The target was DUF2634 domain-containing protein.

Target sequence: MIYADFSYYKDTYCGEMAEGDFKRLSRSASAYLDSVTLDRIPSVTDEKIKEKVREACCAVADALLRKEQRDGIAAESNDGVSVTYVTTSETNANERRLYQVVVLYLGNTGLLYRGVE

Starting minibinder sequence: DEAKRIREALKNLSGEDKAIFQRFRNHILSGRIDYSEDDSDLFQKFLKRLQKKLGITASQLIDFILDQQ

The two are predicted to dock like this:
């Protein structure tokens, strides 16, 4: 399920991403949200929480575009040879950035997976 | 560079918005995954103002804060 459309992204969230990029990245953002919420979003009935999910989807799509742009710049810096791997430290930093974006919108909703240790 | 643009934009914020930014920054750096409803509303309104007026997204601001460490 895709949690935000381009009309919302442009007119309500006030995002700057082009429609083609948003359509692609909103699918990835929605999949990320499903993963960190353990597929709980479709059961939500509270309209305030539904709005926060739409905002989170837009913000994660923005973060994913930024990640792609970073990866593209790194590849160009390697003398035209594509470097396709990311270190464990960089992977953890990218995941922290994405998760902090989600926490901003969904951290008070009860939807986020917290892990049991 | 992006970090320099964000620093300059933050310098030009009102005193109230500077205080909100510092509170937001402390939250992000703390690693807490819970926000009070009041703080969540405060931060989202602040971020909407930044995005609409200055073109700074939540993702950019979070990256800026985390990259300062």
């Amino acid at each position: 399920m895709i949690y935000a459309d381009f009309s919302y992204y442009k007119d309500t969230y006030c995002g700057e991403m082009a429609e083609g990029d948003f359509k692609r990245l909103s699918r990835s953002a929605s999949a990320y949200l499903d993963s960190v919420t353990l597929d709980r979003i479709p059961s939500v009935t509270d309209e305030k929480i539904k709005e926060k999910v739409r905002e989170a989807c837009c913000a994660v799509a923005d973060a994913l575009l930024r990640k792609e742009q970073r990866d593209g710049i790194a590849a160009e810096s390697n003398d035209g040879v594509s470097v396709t791997y990311v270190t464990t430290s960089e992977t953890n930093a990218n995941e922290r950035r994405l998760y902090q974006v989600v926490v901003l919108y969904l951290g008070n909703t009860g939807l986020l997976y917290r892990g049991v240790e | 560079d992006e970090a320099k643009r964000i620093r300059e934009a933050l310098k030009n914020l009102s005193g109230e918005d500077k205080a909100i930014f510092q509170r937001f920054r402390n939250h992000i750096l703390s690693g807490r995954i819970d926000y009070s409803e009041d703080d969540s509303d405060l931060f989202q309104k602040f971020l909407k103002r930044l995005q609409k007026k200055l073109g700074i997204t939540a993702s950019q601001l979070i990256d800026f804060i985390l990259d300062q460490q």

All structures and binding effects described here were predicted by computation, and none was measured.

The first design, p.Ile28Tyr + p.Gln51Asp, was expected to be a far weaker binder than the starting sequence, the initial reference. Binder Ile28 in helix 2 had grazed target Arg96 and Gln100, while Gln51 in helix 3 had hydrogen-bonded to the backbone of target Cys14. The altered binder could not be placed reliably, so the cause remained unclear.

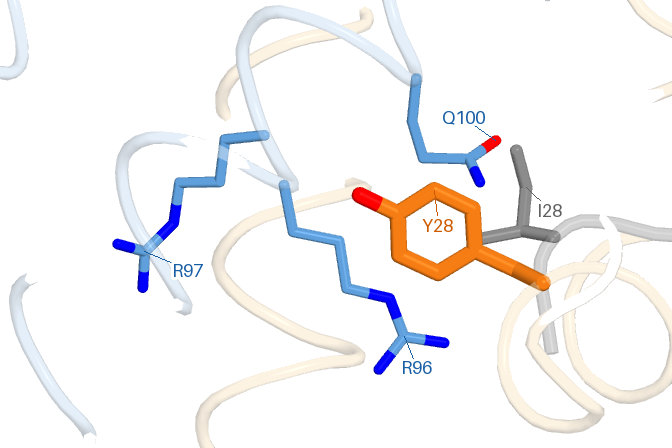
The p.Ile28Tyr swap, with the old side chain in gray, the new one in orange, and target Arg96, Arg97 and Gln100 in blue. Only one of the repeated predictions is pictured each time, with dashes for its possible hydrogen bonds; a bond that most other predictions lack is treated as absent in the text.

With p.Ile28His + p.Asp63Ser, a weaker binder was expected. Binder Asp63 in helix 4 had formed salt bridges with target Arg66, Arg70 and Arg97. Removing its charge plausibly hurt, but no dependable structure emerged, and the histidine may also have contributed.

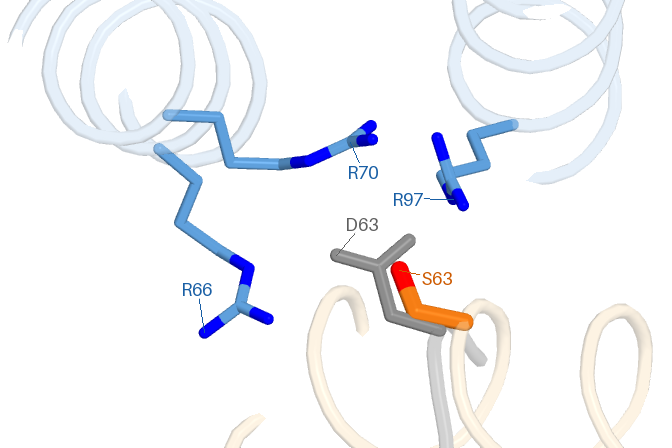
The p.Asp63Ser swap beside target Arg66, Arg70 and Arg97.

The swap p.Thr57Asp left predicted binding about the same. Thr57, in a binder loop, had only brushed target Asp62. Aspartate packed against that residue but brought like charges together, and binder Leu66 lost its packing on target Arg96 and Arg97. The swap was not kept.

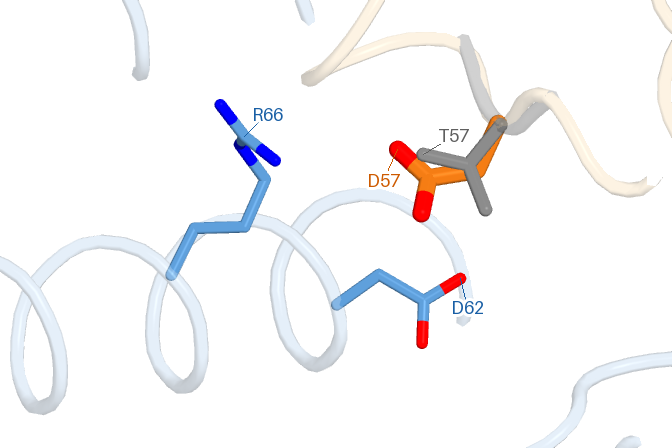
The p.Thr57Asp swap with target Asp62 and Arg66.

Combining p.Glu2Lys + p.Asp63Trp was expected to give a weaker binder. Glu2 in binder helix 1 had, like Asp63, formed a salt bridge with target Arg66. A positive charge and a bulky neutral ring probably suited the target's arginines poorly, although the modelled complex was too uncertain to show this.

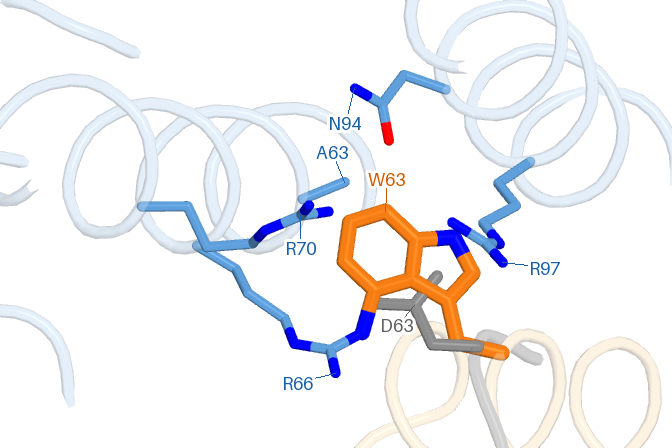
The p.Asp63Trp swap among target Ala63, Arg66, Arg70, Asn94 and Arg97.

The design p.Ser36Glu + p.Gln44Asn was expected to bind much like the reference. Binder loop position 36 gave up a marginal contact with target Asn108. In helix 3, Gln44 had rested against target Tyr105, whereas the shorter asparagine scarcely reached target Leu104 and Tyr105. These losses appeared tolerable, and the reference stayed.

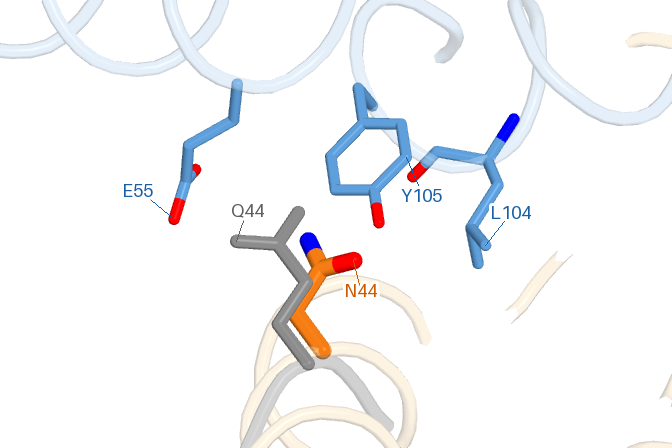
The p.Gln44Asn swap near target Glu55, Leu104 and Tyr105.

A stronger binder was expected from p.Gln51Ile, which became the reference. This helix 3 position traded its hydrogen bond to the target Cys14 backbone for packing against target Tyr13 and Cys14, suggesting that a branched hydrophobic side chain suited that surface. Binder Thr57 and Asp63 also gained packing on target Asp62 and Arg66, respectively, while binder Leu66 lost it on target Arg96.

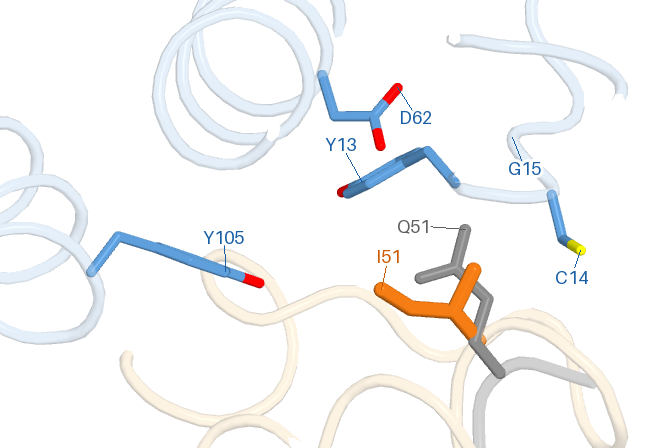
The p.Gln51Ile swap with target Tyr13, Cys14, Gly15, Asp62 and Tyr105.

Adding p.Ala58Val was expected to make a far weaker binder. The alanine in helix 4 had lightly contacted target Leu104 and Tyr105, and valine added only a glancing contact with target Tyr13. Meanwhile, binder Ile51 lost its packing on target Tyr13 and Cys14, so the extra bulk may have disturbed that neighboring fit.

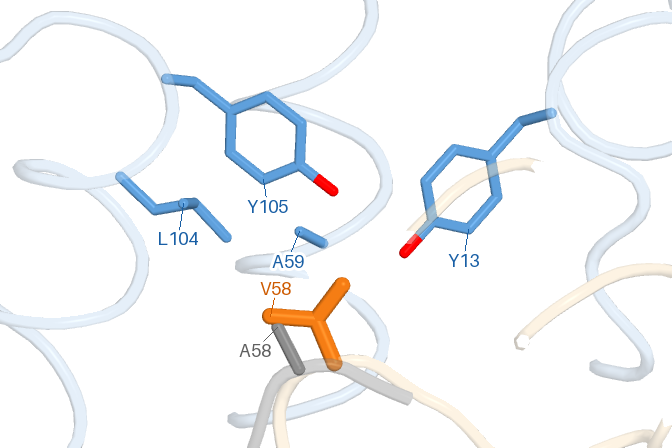
The p.Ala58Val swap beside target Tyr13, Ala59, Leu104 and Tyr105.

For p.Glu2Asp + p.Lys52Leu, the expectation was a much weaker binder. Binder Asp2 retained the salt bridge to target Arg66, and Leu52 in helix 3 lay against target Cys14 as the lysine had. The contacts did not explain the decline.

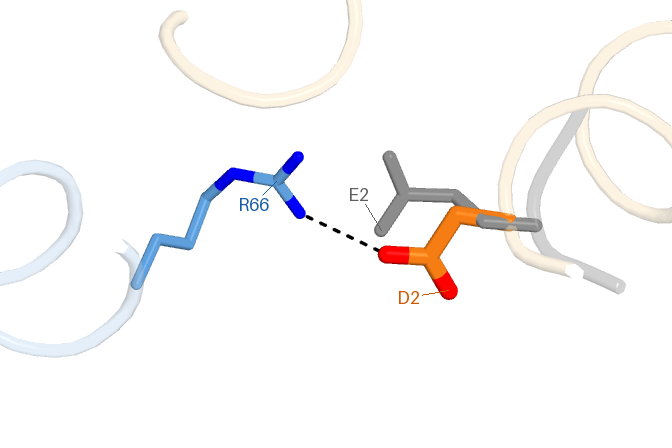
The p.Glu2Asp swap and target Arg66.

The design p.Asp67Tyr was expected to be a weaker binder. In helix 4, a salt bridge to target Arg97 gave way to ring packing on target Ala93 and Arg97. Among other shifts, binder Lys48 lost its salt bridge to target Glu55, while binder Glu37 gained one to target Lys48. Packing seemed a poor substitute for charge at position 67.

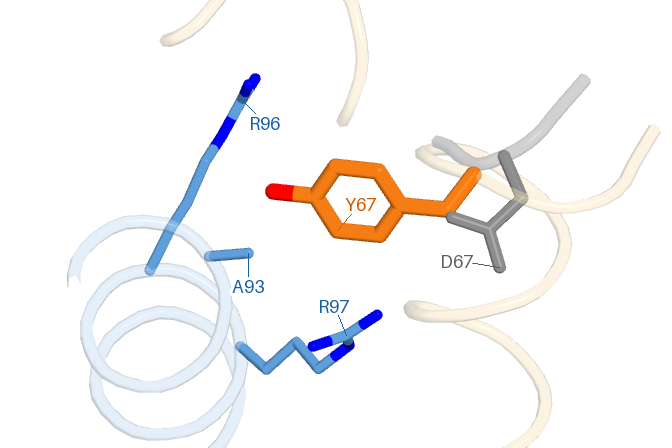
The p.Asp67Tyr swap near target Ala93, Arg96 and Arg97.

With p.Gln60Met, the design was expected to be a stronger binder and became the reference, retaining Ile51. Both side chains at this helix 4 position packed against target Arg66, but flexible, nonpolar methionine may have fitted the arginine's hydrocarbon stretch better. That arginine also gained a hydrogen bond from binder Ser59 and lost packing from binder Asp63.

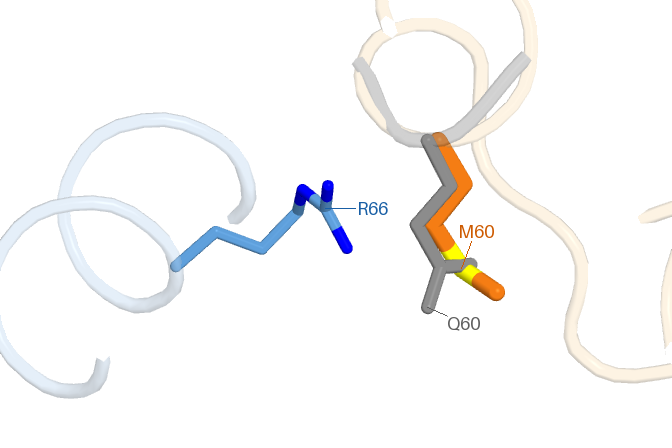
The p.Gln60Met swap beside target Arg66.

The pair p.Gln44Ser + p.Leu47Arg was expected to yield a far weaker binder. In helix 3, serine lost Gln44's packing on target Tyr105 and its hydrogen bond to that residue's backbone. Binder Arg47 kept the leucine's contact with target Leu104, adding a hydrogen bond to its backbone, packing on target Tyr105 and a salt bridge to target Glu55. However, binder Ile33, Phe43 and Ile51 lost packing on target Val103, Leu104 and Cys14, respectively. The losses apparently outweighed the gains, though neither swap was tested alone.

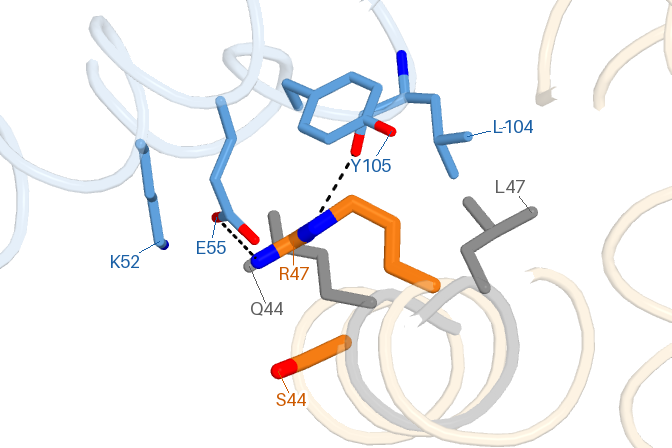
The p.Gln44Ser + p.Leu47Arg swaps with target Lys52, Glu55, Leu104 and Tyr105.

Little change in binding was expected from p.Leu66Asn. Like leucine, the asparagine in helix 4 leaned on target Arg97, and it added a hydrogen bond to target Gln100. That bond may only have repaid the cost of taking an amide out of water, and the swap was not carried forward.

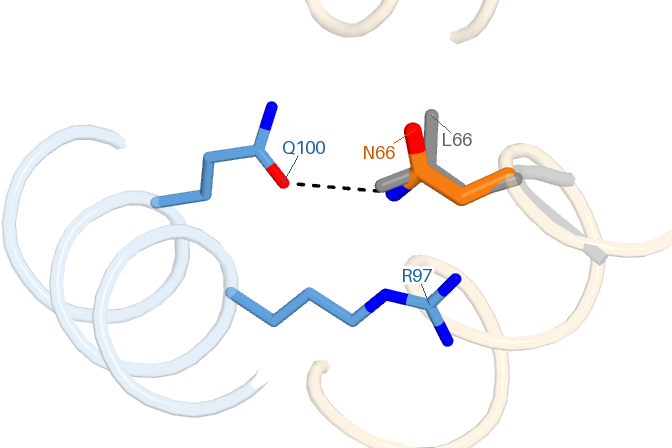
The p.Leu66Asn swap near target Arg97 and Gln100.

On its own, p.Asp63Gln was expected to produce a weaker binder. Glutamine hydrogen-bonded to target Arg66 and Arg70 and packed against target Arg97, where aspartate had made salt bridges. Binder Ser59 also lost its hydrogen bond, and binder Asp67 its salt bridge. This suggested that position 63 needed negative charge beyond mere polarity.

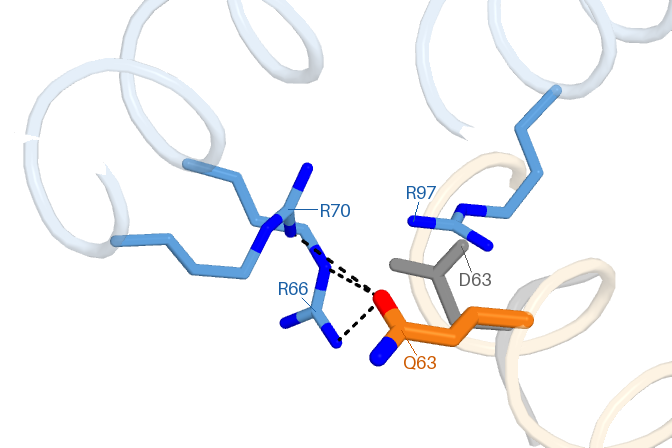
The p.Asp63Gln swap among target Arg66, Arg70 and Arg97.

The design p.Ser40Leu + p.Lys48Arg was expected to be a far stronger binder, and both helix 3 swaps entered the reference. Binder Ser40 had only skimmed the target, whereas leucine nestled against target Leu104, Gly107 and Asn108. Binder Arg48 preserved the salt bridge to target Glu55. Binder Gln44 gained hydrogen bonds to target Lys52 and Asn108, and binder Ile33 gained packing on target Tyr99. Fuller coverage of target Leu104 was a plausible reason, but the two swaps' effects could not be separated.

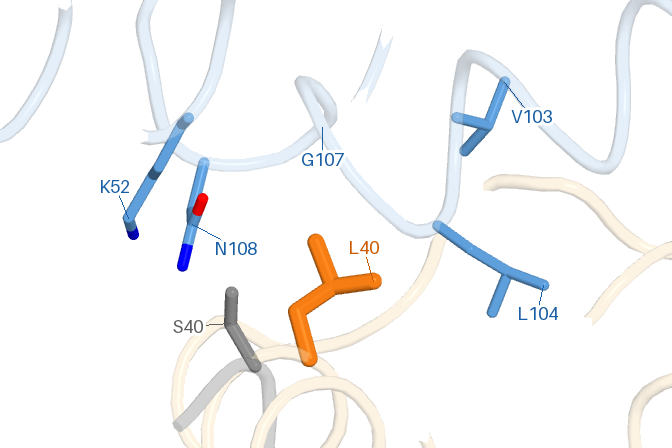
The p.Ser40Leu swap with target Lys52, Val103, Leu104, Gly107 and Asn108.

From p.Leu40Phe + p.Ile51Leu, a far weaker binder was expected. Binder Phe40 still met target Gly107 and Asn108 but no longer Leu104, which also lost packing from binder Tyr35 and Phe43 while gaining it from Ile62. Binder Leu51 left target Tyr13 and Cys14 and merely grazed Tyr105. Both swaps preserved hydrophobic character, so shape probably mattered at one or both positions.

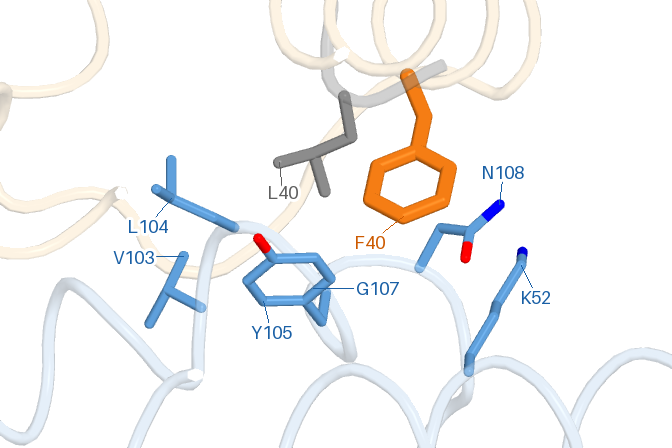
The p.Leu40Phe swap near target residues including Leu104, Gly107 and Asn108.

With p.Leu66Phe, the binder was expected to be about as strong as the reference. The ring lay against target Arg97 as leucine had, and the backbone of binder Ile28 gained a hydrogen bond to target Gln100. Position 66 again appeared tolerant, and leucine stayed.

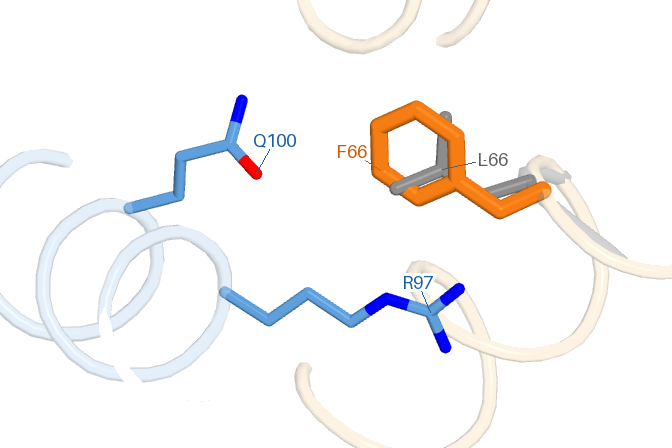
The p.Leu66Phe swap beside target Arg97 and Gln100.

The best design overall carried p.Ser40Leu + p.Lys48Arg + p.Gln51Ile + p.Gln60Met. It was expected to be a far stronger binder than the start, and its interface was modelled with confidence.

Final sequence: DEAKRIREALKNLSGEDKAIFQRFRNHILSGRIDYSEDDLDLFQKFLRRLIKKLGITASMLIDFILDQQ

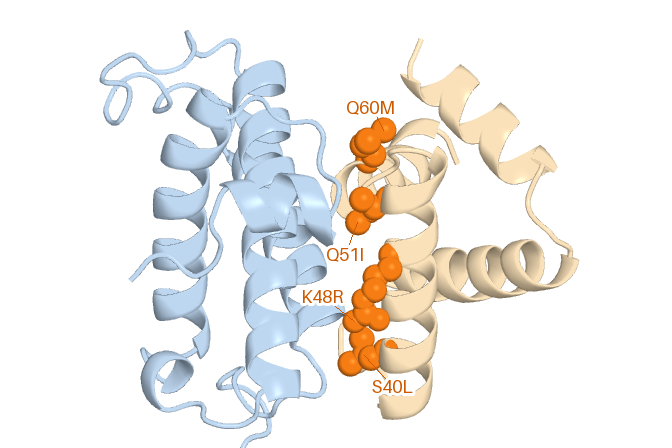
The whole final complex, with the target in pale blue, the binder in pale orange and the side chains that differ from the start as orange spheres.

The predictions favored a binder that surrounded target Leu104 with hydrophobic side chains, here Phe24, Tyr35, Leu40, Phe43 and Leu47, with binder Gln44 supplying hydrogen bonds alongside. They also favored isoleucine at binder position 51 against target Tyr13 and Cys14, methionine at 60 against target Arg66, and a small alanine at 58. The preferred charges were complementary: binder Asp63 faced target Arg66, Arg70 and Arg97, supported by binder Glu2 and Asp67, while binder Arg48 paired with target Glu55. Binder position 66 accepted aliphatic, polar and aromatic side chains alike.

The predictions disfavored neutralizing binder positions 63 or 67 and enlarging 58 to valine. They also went against the paired swaps that disturbed packing around target Leu104 and Cys14, even when these added a salt bridge or kept the side chains hydrophobic.